Designing a minibinder against a DUF7674 domain-containing protein

The target, a DUF7674 domain-containing protein from Mucilaginibacter auburnensis (possibly a single domain of it): MVPEYNYESNAFKDDGIYLFMNDFASTLAESIKQDPNSHFVSNSFNYINTIGERSDPDVINLINVGIIEILYTEQSLSRAFIAMRLSEKLSVLFHAWSEHYR

The starting binder, 88 residues long: MSIFDATLALIEFLIDALRDYLRDDDDDGDIDDEIFDSIVNIAEGAVEILKRREDARGRGSRKGRVRRRLTNELMEAIEEFREKRRNQ

Folding the sequences together gives this model.
């Protein structure tokens, strides 16, 4: 399922929750650049993995579009580094973004 | 777990990260001042969104009352972080 099919039907767009998840992902990306071994970085992946293991489709979409897409498109970050820290399930979602980005 | 619960979990994680930073014997150097400020802004915005959703949902449920109490407590914690940042 391509992520954008839910974009227009997401009732949360006006509330900005995806925007705050995007901002978190960008802050995480900056933290990785400054110190990839910091507790904030490791605990951030812990949050992402814990929440992303839920079966609720809305939550998975929030994590995938709100956070994982941002991490995939961060040009300064190693995709291997990110994938290693994602759970198996989320790593599949992470690599699927290659269908939309180089 | 719901979108509300996932967002609440993010806010709680961010607040814990802020507490660890301010505990500051800090030499762990995990986050710098710009990252700290970004975390505060994210947490505050997220709490405001959750409050708006609870207000739009209406009232009368135990779950709604608990959620509103939690979001008010989180906003108070965030305001304390801003005050501490401003003083030091």
């Amino acid at each position: 399922m391509v992520p954008e099919y839910n974009y227009e039907s997401n009732a949360f767009k006006d509330d900005g929750i995806y925007l705050f998840m995007n901002d978190f992902a960008s802050t995480l990306a900056e933290s990785i650049k400054q110190d990839p071994n910091s507790h904030f970085v490791s605990n951030s992946f812990n949050y992402i993995n814990t929440i992303g293991e839920r079966s609720d489709p809305d939550v998975i979409n929030l994590i995938n579009v709100g956070i994982i897409e941002i991490l995939y498109t961060e040009q300064s970050l190693s995709r291997a580094f990110i994938a290693m820290r994602l759970s198996e399930k989320l790593s599949v979602l992470f690599h699927a973004w290659s269908e939309h980005y180089r | 777990m719901s979108i509300f619960d996932a967002t609440l979990a993010l806010i709680e994680f961010l607040i814990d990260a802020l507490r660890d930073y301010l505990r500051d014997d800090d030499d762990d150097g995990d986050i710098d001042d710009e990252i700290f400020d970004s975390i505060v802004n994210i947490a505050e915005g997220a709490v405001e969104i959750l409050k708006r959703r609870e207000d739009a949902r209406g009232r009368g449920s135990r779950k709604g009352r608990v959620r509103r109490r939690l979001t008010n407590e989180l906003m108070e914690a965030i305001e304390e972080f801003r005050e501490k940042r401003r003083n030091q």

The site is largely helical. Its hydrophobic residues include the target's Ile17, Phe20, Met21, Phe24, Phe40, Tyr47 and Ile51, and among its polar ones are Asp15, Asp23, His39, Asn43 and Ser44. The binder meets it with two helices, the loop between them and its N-terminus. All structures and binding effects described here are computed, not measured. Each design is made from, and compared with, the best one so far, called the working design. Substitutions are always in the binder.

Design 1. What does p.Ser2Tyr/p.Leu14Tyr do to the starting binder?

Result: Predicted binding is greatly reduced. Ser2, at the binder's N-terminus, only grazes the target's Asp56 and Val59, while Leu14, in the first helix, rests against the target's Phe24 and Phe40. With both tyrosines present, no reliable pose emerges. A large ring with a polar hydroxyl may fit poorly in place of leucine, but the two effects cannot be separated here.

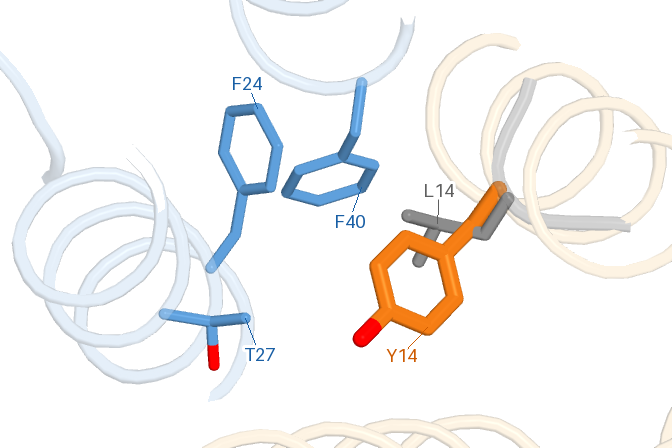
The p.Leu14Tyr substitution beside the target's Phe24, Thr27 and Phe40, with the old side chain gray, the new one orange and target residues blue. These views use one predicted model apiece and draw its polar contacts as dashes; only those that persist from model to model count as bonds in the text.

Design 2. How does the binder fare with p.Met1Val/p.Ser2Leu?

Result: It is predicted to bind more weakly. Met1 lies against the target's Ile51 and Arg54, whereas the shorter valine finds no lasting partner. Leu2 does reach the target's Asp56, though a hydrocarbon offers a carboxylate little. The first helix gains contact with the target's Phe20, but binder Leu14 loses target Phe24, and binder Asp30 loses target Ser38 and His39. Which change accounts for the decline is unclear.

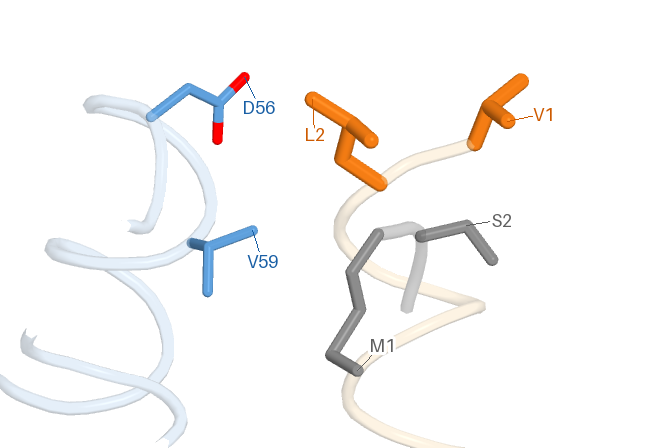
The p.Met1Val/p.Ser2Leu substitutions near the target's Asp56 and Val59, with the old binder laid onto the new pose.

Design 3. What follows from p.Met1Thr/p.Thr7Ile?

Result: Predicted binding is essentially unchanged, and the starting binder remains the working design. Threonine, like valine, gives up the contacts of Met1. In the first helix, Ile7 settles against the target's Ile17, which Thr7 only brushed, and binder Ile3 and Ile42 pick up target Val59 and Phe24, respectively. Either the added hydrophobic contact offsets the loss, or the methionine side chain contributes little.

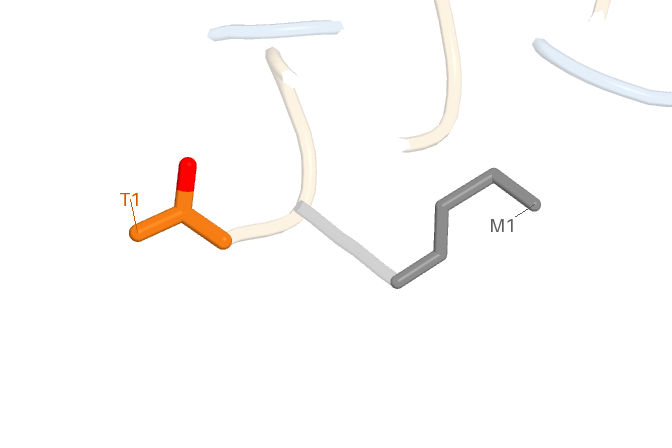
The p.Met1Thr substitution, with the old binder laid onto the new pose and no target residue near enough to draw.

Design 4. Where does p.Ala6Lys/p.Asp30Thr leave the binder?

Result: It comes out far behind in the prediction. Ala6 sits close enough to the target's Tyr47 for its backbone to form a hydrogen bond, and Asp30, in the connecting loop, touches the target's Ser38 and His39. The variant cannot be placed with confidence. A long, charged lysine could crowd the close approach to Tyr47, although the loop substitution may also matter.

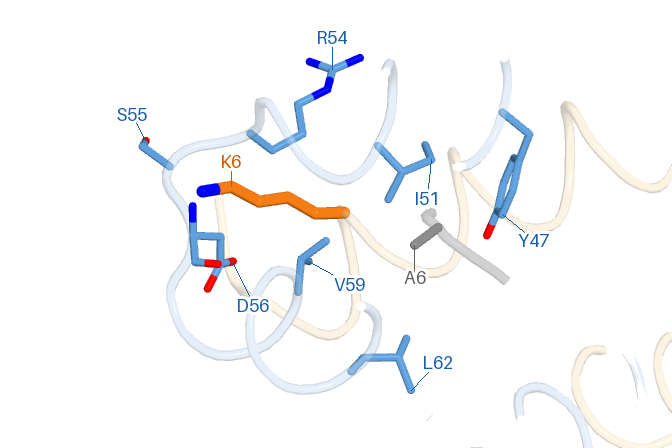
The p.Ala6Lys substitution near the target's Tyr47, Ile51 and Val59, with the variant laid onto the earlier design's pose.

Design 5. What is the effect of p.Leu14Tyr/p.Ile49Glu?

Result: This design is expected to be a much weaker binder. Tyr14 keeps the leucine's partners and adds the target's Phe20, yet binder Ala17 loses target Phe40 and the loop's Asp30 loses its contacts. In the second helix, Ile49 covers the target's Ile17 and Phe20, whereas glutamate touches only Gly16. Trading that hydrophobic cover for a negative charge near the target's Asp15 is plausibly costly. Tyr14 is also suspect, since it appeared in design 1.

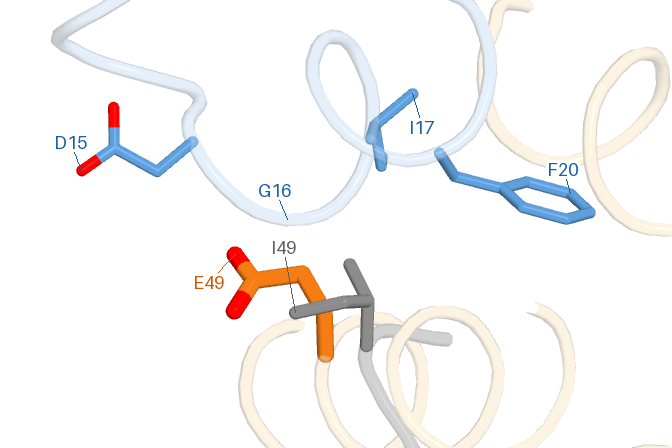
The p.Ile49Glu substitution near the target's Asp15, Gly16, Ile17 and Phe20.

Design 6. What happens with p.Ser2Tyr/p.Arg52His?

Result: The variant is predicted to bind worse. Despite its size, Tyr2 only skims the target's Val59. Arg52, in the second helix, has a glancing contact with the target's Asp14 that histidine does not keep, and removing a positive charge near an acidic loop may hurt. As in design 2, enlarging position 2 accompanies gains at target Phe20 and losses at Phe24 and His39. Tyr2 is compatible with a pose here, which points toward Tyr14 as the greater problem in design 1.

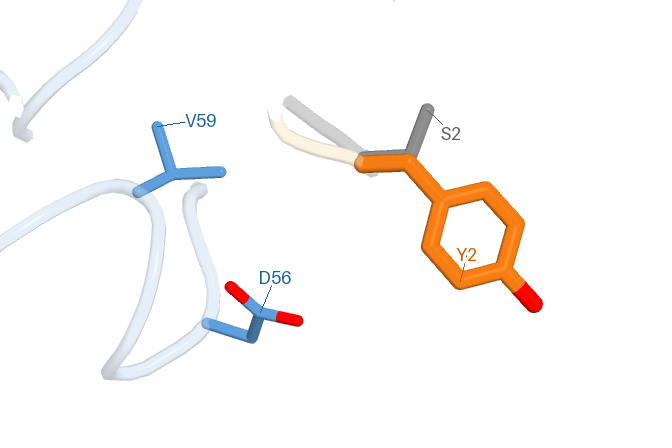
The p.Ser2Tyr substitution beside the target's Asp56 and Val59.

Design 7. How does p.Leu10Arg/p.Ile39Met compare with the working design?

Result: Predicted binding is sharply reduced. Leu10, in the first helix, sits among the target's Met21, Phe24 and Tyr47, and Ile39, in the second, leans on the target's Phe40. No dependable pose is found for the variant. Burying arginine's charge in such hydrophobic surroundings is the likelier cause, since methionine at least stays nonpolar.

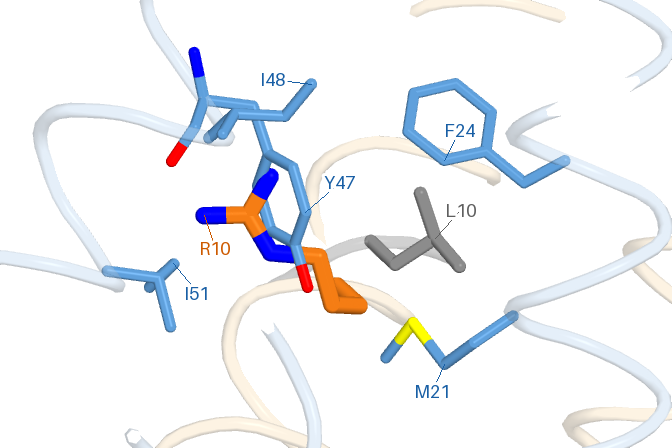
The p.Leu10Arg substitution among the target's Met21, Phe24, Tyr47 and Ile51, with the variant laid onto the earlier design's pose.

Design 8. What does p.Ala17Val/p.Ile42Leu do?

Result: Predicted binding is improved, and this becomes the working design. In the first helix, valine keeps alanine's contact with the target's Phe40. In the second, Ile42 reached only the target's Asp23, while Leu42 also lies against Phe20, Phe24 and Thr27. Leucine branches farther from the backbone, which may let it fill the space beside the two rings, and it generally suits helices. Binder Leu14 loses target Phe24, and binder Asp32 loses a hydrogen bond to target Gln34. The contacts suggest that Leu42 drives the gain, but it is not tested alone.

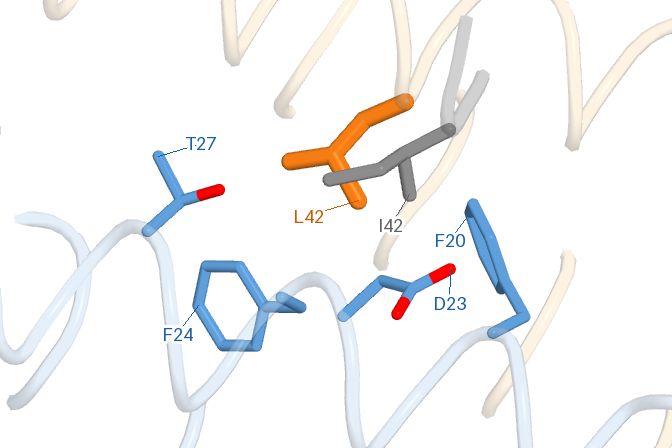
The p.Ile42Leu substitution with the target's Phe20, Asp23, Phe24 and Thr27.

Design 9. With Val17 and Leu42 in place, what comes of p.Ile11Val/p.Phe13Ala?

Result: The binder is predicted to bind far more weakly. Both substitutions shrink side chains in the first helix. Ile11 touches the target's Phe20 in the working design, and valine makes no lasting contact. Phe13 spans the target's Phe24, Phe40, Asn43 and Ser44, while alanine merely grazes Tyr47. The pose shifts, and binder Met1 and Leu14 lose contacts too. The Phe13 ring probably helps to seat the whole helix.

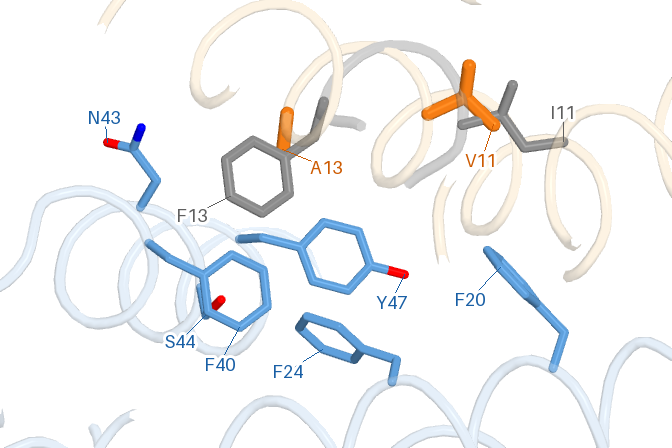
The p.Ile11Val/p.Phe13Ala substitutions facing the target's Phe20, Phe24, Phe40, Asn43, Ser44 and Tyr47.

Design 10. What is the outcome of p.Leu10Arg/p.Ile49Leu?

Result: It falls well behind in the prediction, with no trustworthy pose. Leu10 by now touches the target's Phe20 as well as Met21, Phe24 and Tyr47, and Ile49 still covers the target's Ile17 and Phe20. Arg10 has now been paired with two different conservative substitutions, with the same outcome. This strengthens the inference that the pocket does not accommodate a charge, and says little about Leu49.

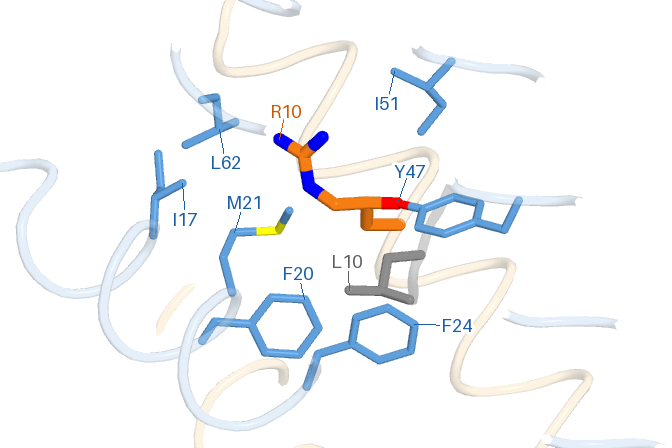
The p.Leu10Arg substitution amid the target's Phe20, Met21, Phe24 and Tyr47.

Design 11. How does the working design respond to p.Ile3Phe/p.Leu42Tyr?

Result: The variant is expected to be a far weaker binder. Ile3, at the start of the first helix, nestles among the target's Ile17, Asp58, Val59 and Leu62, and Leu42 fits against the target's Phe20, Asp23, Phe24 and Thr27. With rings at both positions, the model settles on no reliable arrangement. One or both spaces may be too tight for an aromatic side chain.

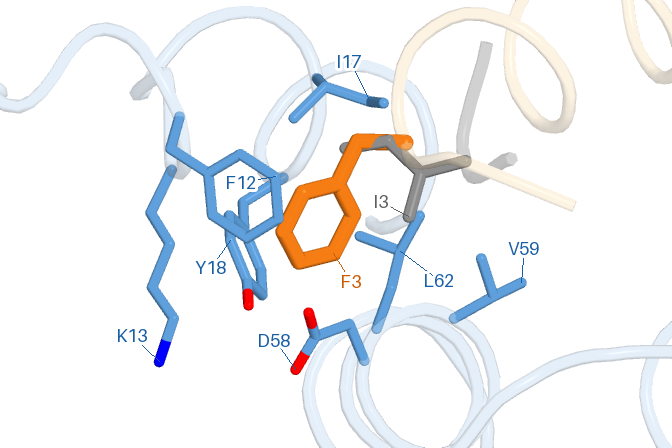
The p.Ile3Phe substitution near the target's Ile17, Asp58, Val59 and Leu62.

Design 12. What results from p.Phe13His/p.Ile35Val?

Result: Predicted binding is greatly reduced. His13 stays against the target's Asn43 and Ser44 and even forms a hydrogen bond to Ser44, but it lets go of Phe24 and Phe40. Val35, in the second helix, retains isoleucine's contacts with the target's Glu30, Ser31 and Gln34, so position 13 is the likelier cause. Together with design 9, this suggests that hydrophobic contact with the target's rings is what counts there, and that a hydrogen bond does not replace it.

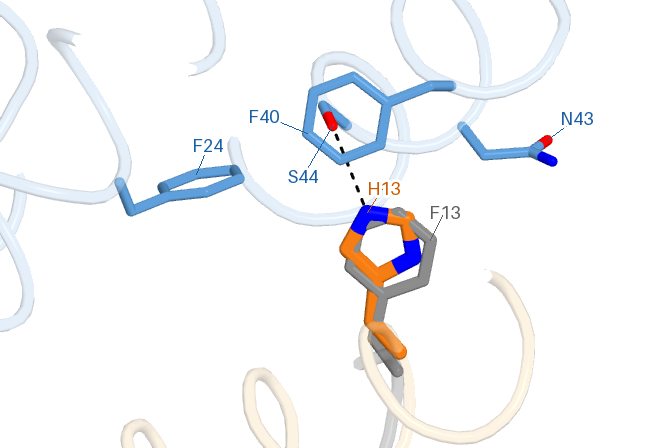
The p.Phe13His substitution with the target's Phe24, Phe40, Asn43 and Ser44.

Design 13. Where does p.Phe4Leu/p.Leu14Asn stand?

Result: It is predicted to bind worse. Phe4, in the first helix, only brushes the target's Ile17, and leucine has no stable contact. Leu14 lies against the target's Phe20 in the working design, a contact that the polar asparagine gives up. Binder Met1 also loses target Asp56 and Val59. Taken with the tyrosine variants, this suggests that position 14 suits a medium-sized nonpolar side chain, though it is never changed alone.

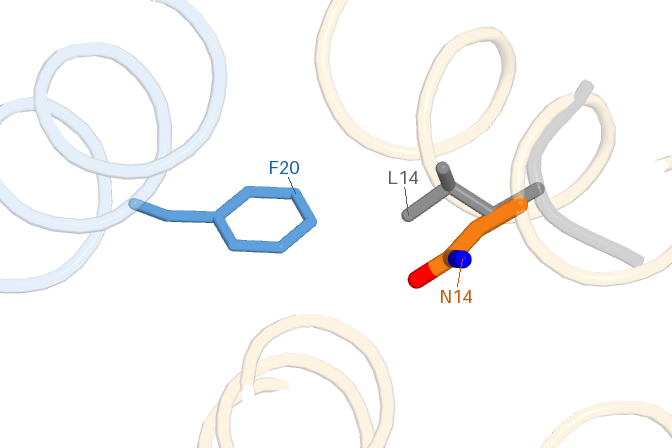
The p.Leu14Asn substitution beside the target's Phe20.

Design 14. What is the effect of p.Leu10Phe/p.Asn41Arg?

Result: The variant is predicted to bind more tightly and becomes the working design. Phe10 gives up leucine's contact with the target's Met21 but keeps Phe20, Phe24 and Tyr47, placing a ring among rings. Asn41, in the second helix, had no regular partner, whereas the longer, positive arginine forms a salt bridge with the target's Asp23. Binder Met1 also rearranges, making backbone-to-backbone hydrogen bonds with the target's Arg54 and Asp56. Either substitution, or both, could explain the gain.

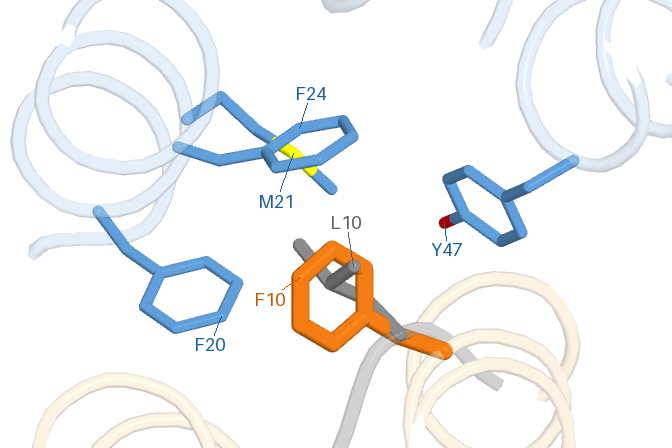
The p.Leu10Phe substitution among the target's Phe20, Met21, Phe24 and Tyr47.

Design 15. With Phe10 and Arg41 carried forward, what does p.Asp20Tyr/p.Ile39Pro do?

Result: It comes out far behind in the prediction. Binder Asp20, in the first helix, touches the target's His39 and forms a hydrogen bond to Asn43, and tyrosine keeps only the His39 contact. Pro39 hardly reaches the target's Phe40, on which Ile39 rested. Proline lacks the backbone amide hydrogen that a helix needs, so it may distort the second helix. Binder Val17, Tyr21 and Ile35 also lose contacts, consistent with a wider disturbance.

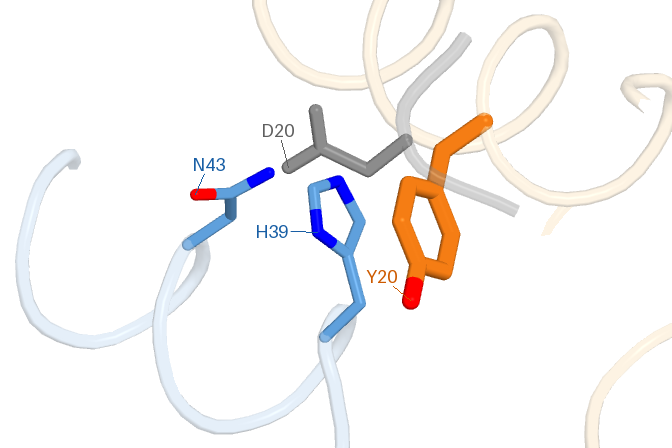
The p.Asp20Tyr substitution near the target's His39 and Asn43.

Design 16. How does p.Asp20Asn/p.Ile35Leu fare?

Result: Predicted binding is about the same, and the working design is retained. Asparagine preserves both the contact with the target's His39 and the hydrogen bond to Asn43, so position 20 seems not to need a charge. Position 35 exchanges the target's Ser31 for Phe40, a more hydrophobic partner, without evident benefit.

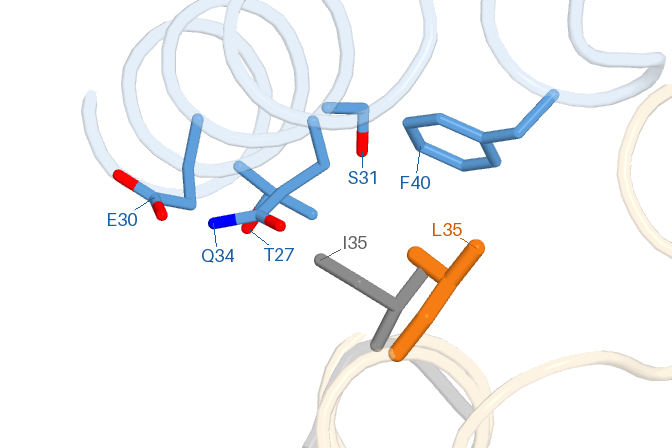
The p.Ile35Leu substitution near the target's Thr27, Ser31, Gln34 and Phe40.

The best design overall is design 14, which carries p.Leu10Phe/p.Ala17Val/p.Asn41Arg/p.Ile42Leu. It has a confidently modelled interface and is predicted to bind far better than the starting binder.

Its sequence is: MSIFDATLAFIEFLIDVLRDYLRDDDDDGDIDDEIFDSIVRLAEGAVEILKRREDARGRGSRKGRVRRRLTNELMEAIEEFREKRRNQ

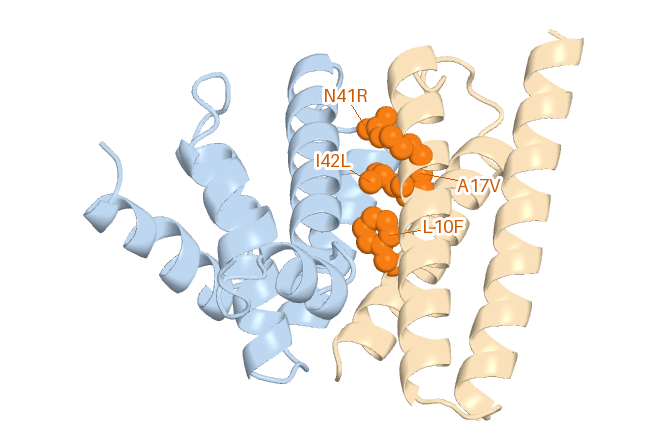
The final complex, with the target pale blue, the binder pale orange and the side chains that differ from the start shown as orange spheres.

What does this target want from a binder? The predictions favor close hydrophobic cover of its Phe20, Phe24, Phe40 and Tyr47. On the binder, that means phenylalanine at positions 10 and 13 and leucine at 42, supported by aliphatic side chains at 3, 14, 17, 39 and 49 and a small residue at 6. Around this core, they favor arginines at 41 and 53, paired with the target's Asp23 and Asp15, and aspartate or asparagine at 20 to hydrogen-bond with the target's Asn43. Position 35 appears more forgiving.

The predictions disfavor a charge at binder positions 6, 10 or 49, a smaller or polar residue at 13, tyrosine or asparagine at 14, added bulk at 2, rings at 3 and 42 together, and proline in the second helix. Because every substitution came in a pair, these preferences are inferences, best supported at positions 10, 13 and 14, where different designs agree.